Side-chain swaps in a minibinder against an Aureispira DUF721 protein

The target is a DUF721 domain-containing protein from Aureispira.

Target sequence: MGFDIERENKKLRYRRTNDAPVGSVILRMLKAYGIEDKYFEARAKQLWHETMGPTISGYTQNIYVKNRKLYITISSASLRQEISYSKEKIRTFINEGIGQDFIKAVMIW

Starting minibinder: SSEDASDKRKAKAIIGMIKILLVMAKSTEDEDEAEKIFDIIIKLMEVLKDMDPDDAEKFIKEVEEAIKKIRKNDKESKKAREFLKSQ

Predicted starting complex, target first:
């Protein structure tokens, strides 16, 4: 029976007192359904657009995650060069928003 | 109160998770994946309803309507593709 969805749902109902237990159960459900990486990718895309603002978002052509690397395609060469100086800062704020060290590297194309 | 502030913070986090999951469900072409995502959303809405029923009611209704729209669009897209193949 492995992961018991019914048991985890019951735990969610009884764990109203802090955010950590809810987050832990949700992560286990995402993993059991095989969509955890897609969830973190969607979260990373949201964090990128919310943090970088409308100008950089407008030049962002594509964002995806593969093998724990965040790939970001920027259509402006000058903007791409400036953002490339901040790869570690980008990795850090994305991982902070995700809540774990999910992104191991940032690739700007 | 401290307890009220904690519940509002938890409710906000749950709402944020549901919003991410809805985006994933809208963008996936895999209907089985979408249904798995909906299962998680439904469980989170049950937690939200128990935690903050007054503030959650409108949001839950909006999420239920969003799920209906995604399911309807997937069904219509499937019908359109099948029609085009029969041409």
């Amino acid at each position: 029976m492995g992961f018991d969805i019914e048991r985890e749902n019951k735990k969610l109902r009884y764990r109203r007192t802090n955010d950590a237990p809810v987050g832990s159960v949700i992560l286990r459900m995402l993993k059991a359904y095989g969509i955890e990486d897609k969830y973190f990718e969607a979260r990373a895309k949201q964090l990128w657009h919310e943090t970088m603002g409308p100008t950089i978002s407008g030049y962002t052509q594509n964002i995806y995650v593969k093998n724990r690397k965040l790939y970001i395609t920027i259509s402006s060469a000058s903007l791409r060069q400036e953002i490339s100086y901040s790869k570690e800062k980008i990795r850090t704020f994305i991982n902070e928003g995700i809540g774990q060290d999910f992104i191991k590297a940032v690739m700007i194309w | 109160s401290s307890e009220d502030a904690s519940d509002k913070r938890k409710a906000k986090a749950i709402i944020g998770m549901i919003k991410i999951l809805l985006v994933m469900a809208k963008s996936t072409e895999d209907e089985d994946e979408a249904e798995k995502i909906f299962d998680i959303i439904i469980k989170l809405m049950e937690v939200l309803k128990d935690m903050d029923p007054d503030d959650a009611e409108k949001f839950i209704k909006e999420v239920e309507e969003a799920i209906k729209k995604i399911r309807k669009n997937d069904k219509e897209s499937k019908k359109a593709r099948e029609f085009l193949k029969s041409q």

All structures and effects on binding below come from a model rather than from measurement.

Variant 1 makes the binder swaps E33N, I40M and M51E. Beforehand, E33 touches target I35 and forms a salt bridge with target K38, I40 rests on target M29, L30 and Y33, and M51 has no stable contact. Against the running best, here the starting design, these swaps are predicted to give a poorer binder. M40 keeps the same partners and E51 grazes target L12, but N33 disengages and binder I20 leaves target Q46. The lost charge pair is a likely cost.

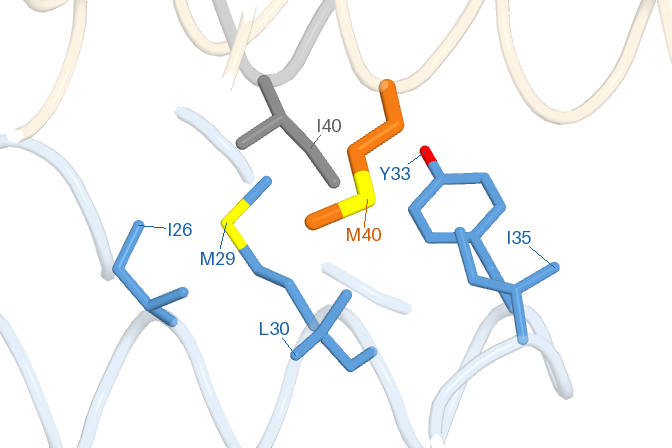
I40M, with the old side chain gray, the new one orange and target I26, M29, L30, Y33 and I35 blue. Dashes in these pictures mark polar contacts in a single prediction; the text goes by what most predictions agree on, which may be fewer bonds.

Variant 2 carries K10E, G16N and L21M. K10 lies against target N18 and L21 against target Y39, while G16 has no partner. Per the model, binding moves upward, making this the running best. N16 hydrogen-bonds to target Q46, M21 stays on Y39, and E10 brushes target V22. The new amide, offering a bond that glycine cannot, plausibly contributes.

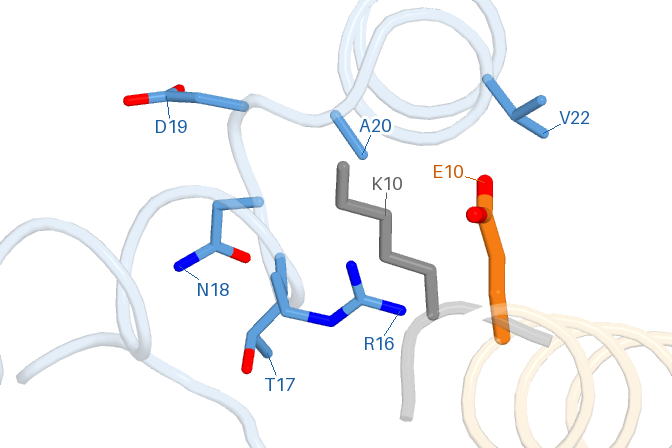
K10E beside target R16, T17, N18, D19, A20 and V22.

Variant 3 combines R9K, I20K and A34I. Of the old residues, only I20 engages the target, at Y39, A42, R43 and Q46. The variant is expected to roughly equal the running best in binding and is not kept. The binder docks differently, with K20 on target M29, so the tie does not show that lysine suits the original site.

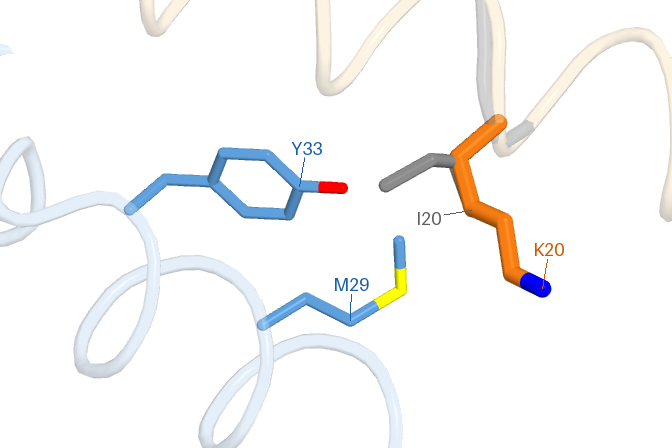
I20K near target M29 and Y33, with the old binder overlaid on the new pose.

Variant 4 introduces E10M, E33R and V47E. E10 skims target V22, V47 rests on it, and E33 holds target I35 and K38. These swaps are predicted to leave a poorer binder than the running best. In a shifted pose, M10 grazes target T17 and N18, E47 loses V22, and R33 retains only I35. Arginine probably repels K38, and glutamate may be too polar for V22.

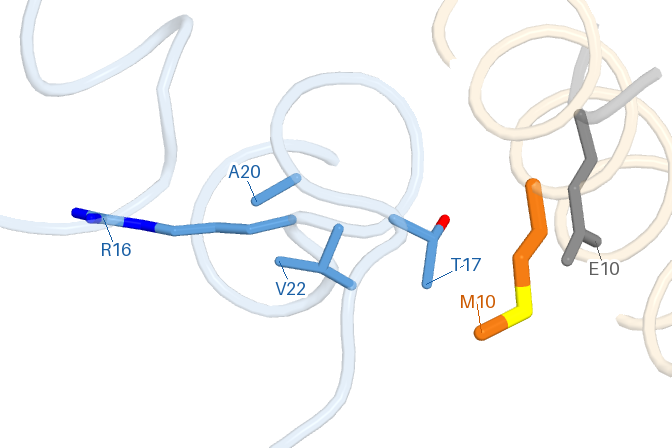
E10M beside target R16, T17, A20 and V22.

Variant 5 has E10F, E33M and K36E. E10 lightly meets target V22, E33 pairs with target K38, and K36 lies along target Y33. Modelled binding moves sharply downward. No reliable pose emerges, so the new contacts are unknown, though methionine cannot preserve the salt bridge.

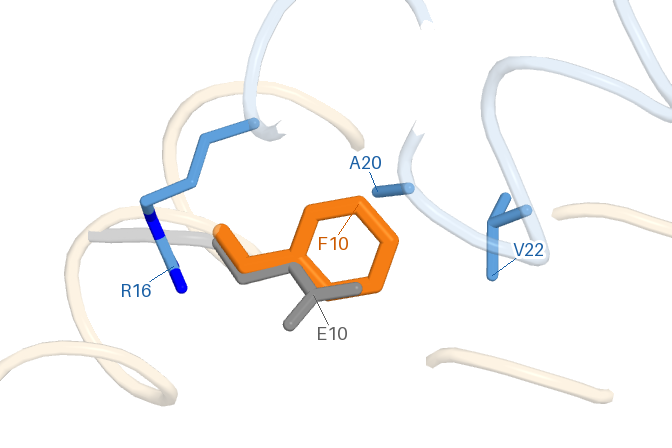
E10F overlaid on the earlier pose, with target R16, A20 and V22.

Variant 6 brings M24L, I40D and D74K. M24 contacts target I35, K38, Y39 and A42, I40 contacts target I26, M29, L30 and Y33, and D74 has no partner. The variant is expected to fall far short of the running best and cannot be placed with confidence. Burying aspartate among nonpolar side chains is a plausible cause, since a charge is costly to remove from water.

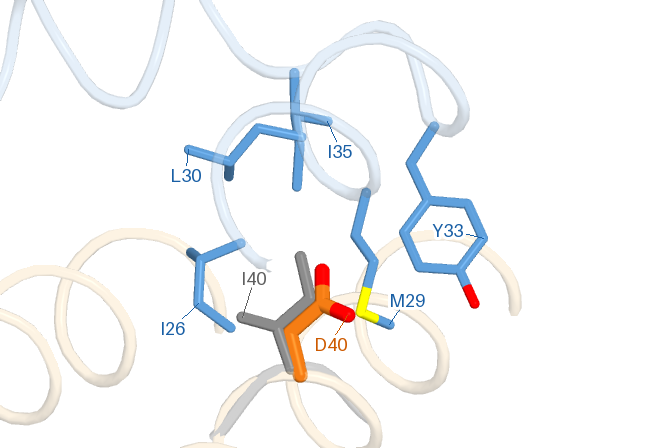
I40D overlaid on the earlier pose, with target I26, M29, L30, Y33 and I35.

Variant 7 contains I20T, E33G and D39V. I20 sits among target Y39, A42, R43 and Q46, E33 pairs with target K38, and D39 hydrogen-bonds to target Y33. The prediction is a much poorer binder than the running best. As the pose shifts, T20 keeps its neighbours and bonds to Q46, while binder N16 loses that bond. G33 disengages and V39 only grazes Y33. The lost polar contacts may together explain the drop, and glycine may also loosen the helix.

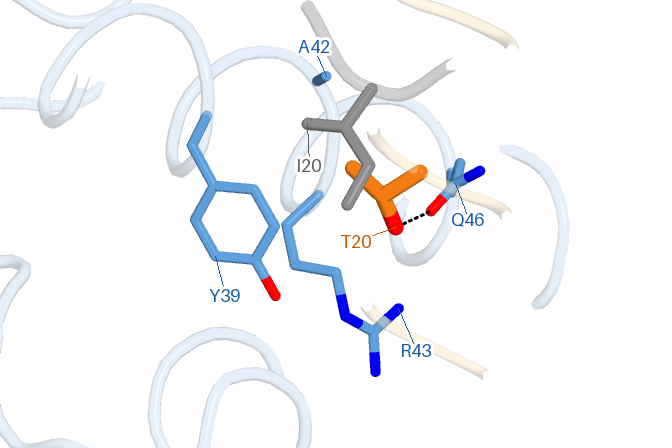
I20T among target Y39, A42, R43 and Q46.

Variant 8 makes E10N, M21Q and E33R. E10 brushes target V22, M21 leans on target Y39, and E33 meets target I35 and K38. Per the model, binding moves steeply downward. With no dependable pose, like charges at K38 and a polar amide against Y39 remain only possible explanations.

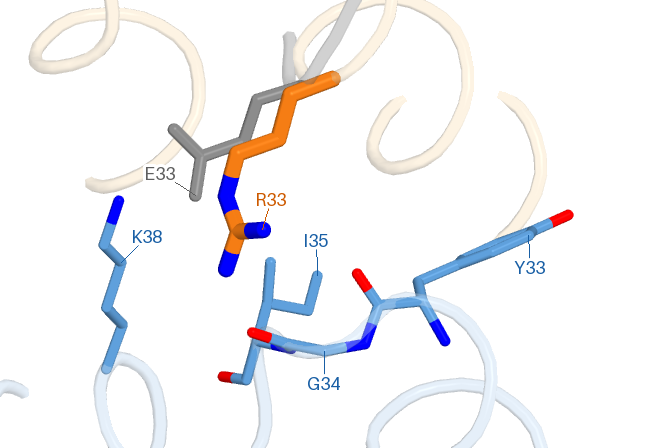
E33R overlaid on the earlier pose, with target Y33, G34, I35 and K38.

Variant 9 carries D7S, S27E and A34L, all at positions without stable target contacts. It is expected to surpass the running best in binding and takes its place. S7 and L34 remain unengaged, but E27 forms a salt bridge with target K45, and binder M21 gains target L30. Glutamate's reach and charge probably help, although the swap is not tested alone.

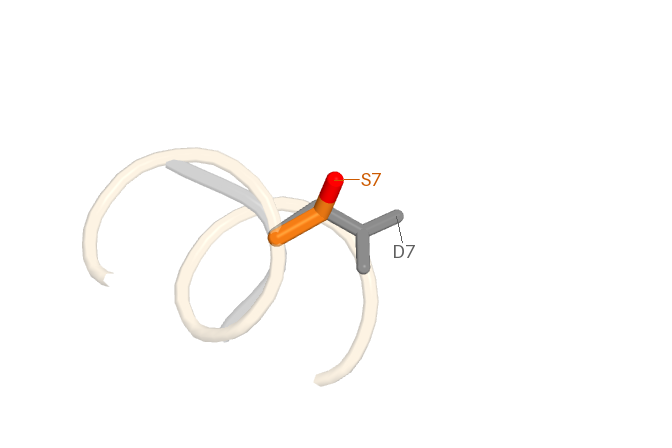
D7S, with the old binder overlaid on the new pose and no target residue close enough to draw.

Variant 10 combines E27H, V47I and D50N. E27 pairs with target K45, whereas V47 and D50 have no stable partner at this stage. Against the running best, a poorer binder is predicted. The pose shifts and I47 reaches target I26, but H27 and N50 make no lasting contact, and binder D39 loses its bond to target Y33. Added nonpolar contacts apparently fail to offset the polar losses.

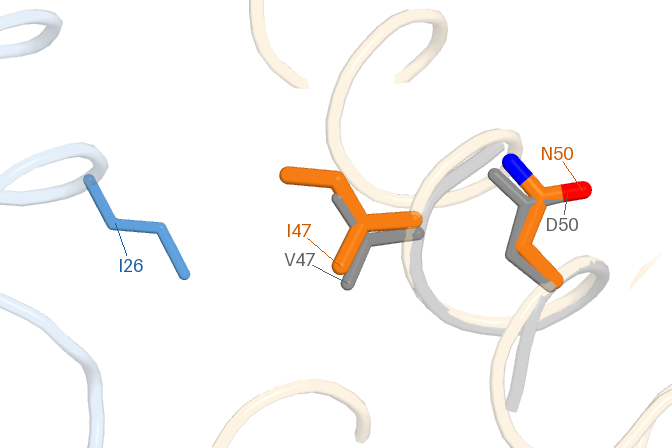
V47I and D50N with target I26, the old binder overlaid on the new pose.

Variant 11 introduces A13V, I40T and L44A. A13 has no partner, I40 covers target I26, M29, L30 and Y33, and L44 also touches I26. Computed binding moves upward, and this becomes the running best. V13 stays unengaged, T40 keeps M29 and L30, and A44 keeps I26. Binder I14 and M21 now reach target I26, M21 giving up L30, and binder M17 reaches target L27. Smaller side chains on the binder's second helix may let its first helix settle closer.

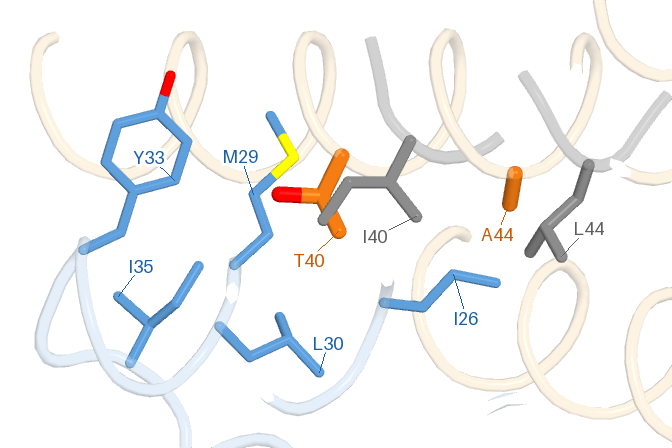
I40T and L44A facing target I26, M29, L30, Y33 and I35.

Variant 12 has E3D, I14M and E33D. E3 grazes target Y14, I14 rests on target V22 and I26, and E33 meets target I35 and K38. The variant is expected to fall short of the running best. D3 disengages and M14 keeps both partners, while D33 retains I35 but loses the salt bridge. Aspartate may be too short to reach K38 despite its matching charge.

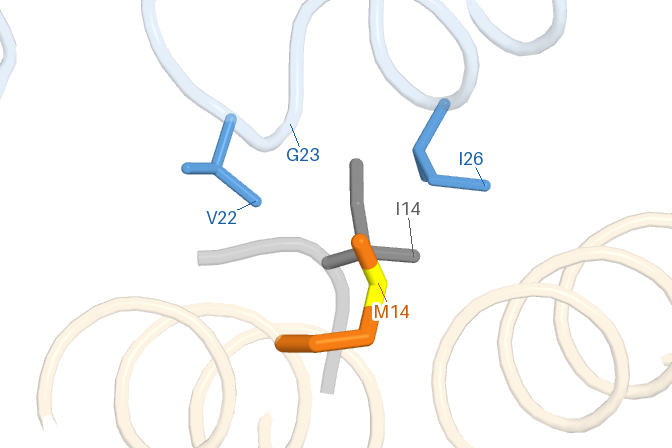
I14M beside target V22, G23 and I26.

Variant 13 brings I20L, E27H and K36R. I20 contacts target Y39, A42, R43 and Q46, E27 pairs with target K45, and K36 lies on target Y33. The swaps are predicted to yield a poorer binder than the running best. In a shifted pose, R36 adds a hydrogen bond to the Y33 backbone, but H27 loses K45, and binder L20 and N16 both lose Q46. These losses seem to outweigh the new bond.

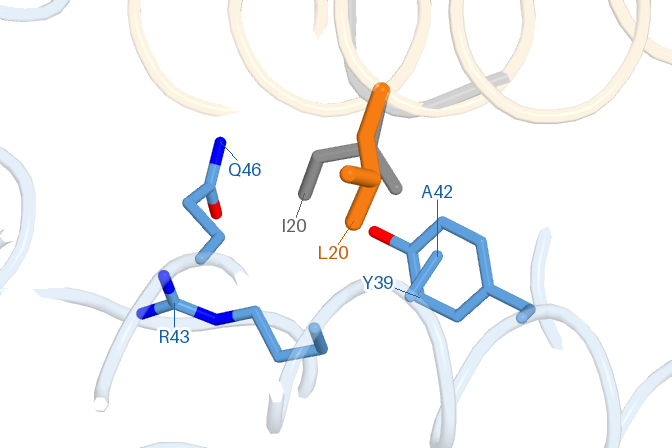
I20L with target Y39, A42, R43 and Q46, the old binder overlaid on the new pose.

Variant 14 contains M24E, M51P and D52E. At this stage M24 touches target K38 and Y39, M51 touches target V22, and D52 has no partner. Per the model, binding moves far downward, and the binder's placement is uncertain. Glutamate may suit the nonpolar contact poorly, and proline may disrupt the second helix.

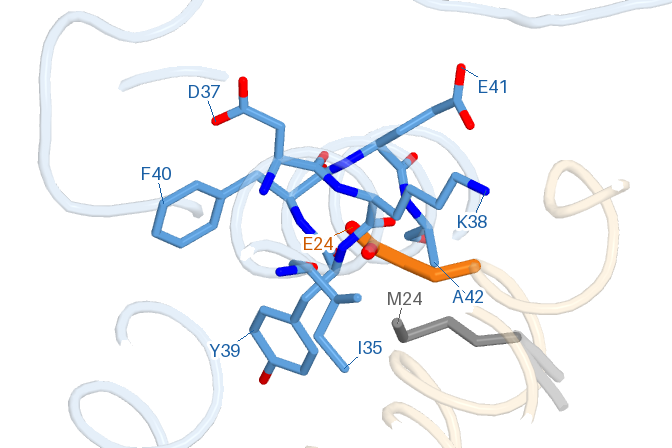
M24E overlaid on the earlier pose, with target residues including I35, K38, Y39 and A42.

Variant 15 makes S7W, E10Y and K36V. S7 is unengaged, E10 now rests on target V22, and K36 on target Y33. Binding is expected to fall well short of the running best. The pose shifts, no new side chain finds a stable partner, binder D39 loses target Y33, and binder E33 loses target I35. Short, branched valine probably cannot cover the tyrosine ring as lysine does.

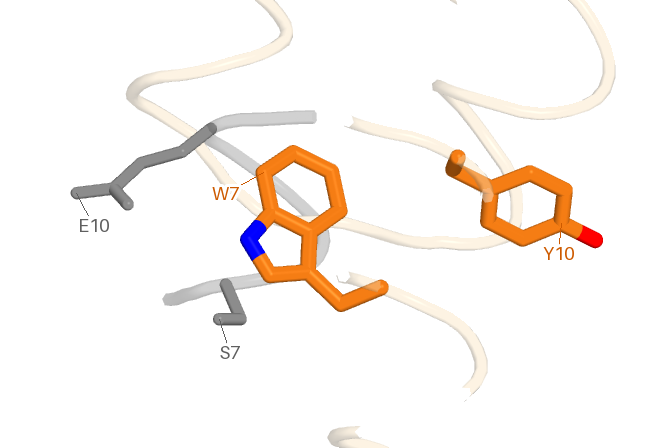
E10Y and S7W, with the old binder overlaid on the new pose and no target residue close enough to draw.

Variant 16 carries M24L, M51L and D52G. M24 lies against target K38 and Y39, M51 against target V22, and D52 has no partner. Binding is predicted to be essentially unchanged, and the running best stands. L24 keeps only K38, while L51 and G52 make no stable contact. This tolerance suggests that M24L is not the main cause of the drop in variant 6.

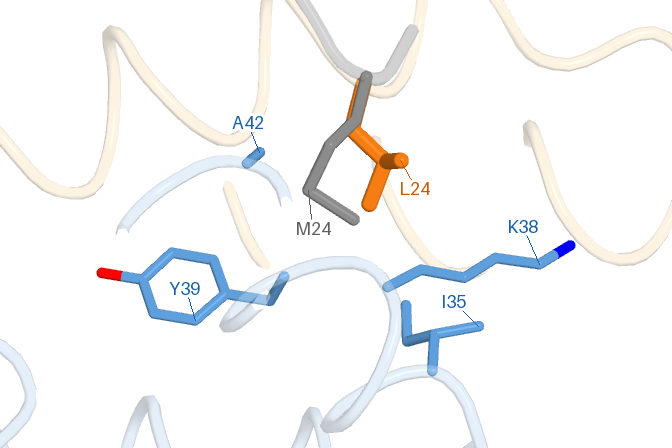
M24L beside target I35, K38, Y39 and A42.

The overall best is variant 11, which accumulates D7S, K10E, A13V, G16N, L21M, S27E, A34L, I40T and L44A. It is predicted to bind far better than the starting design, with a confidently modelled interface.

Final sequence: SSEDASSKREAKVIINMIKIMLVMAKETEDEDELEKIFDTIIKAMEVLKDMDPDDAEKFIKEVEEAIKKIRKNDKESKKAREFLKSQ

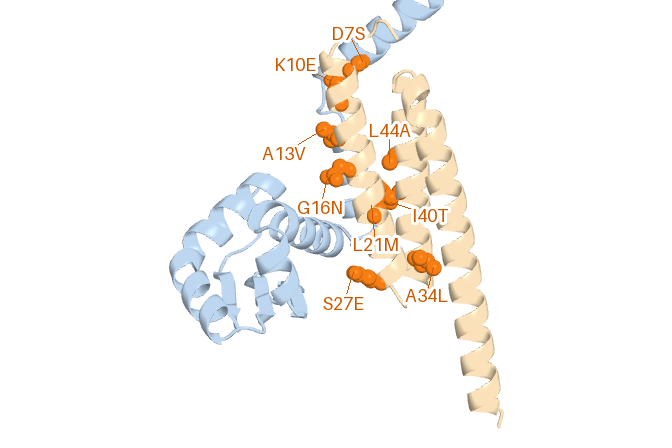
The final complex, with the target pale blue, the binder pale orange and side chains that differ from the start as orange spheres.

The predictions favor a nonpolar centre bordered by polar partners, although grouped swaps make each residue's role an inference. Binder I14, M17, I20, M21 and M24 supply aliphatic surface for target V22, I26, L27, Y39 and A42, with small T40 and A44 facing target I26, M29 and L30. Around them, the model prefers glutamates at binder positions 27 and 33 for target K45 and K38, an amide at 16 for target Q46, binder E10 against target V22, and binder K36 and D39 against target Y33. Every variant replacing binder E10, E27, E33 or K36 is predicted to bind worse, even with the charge conserved. The predictions also argue against acids at binder positions 24 and 40, and against glycine or proline within the second helix.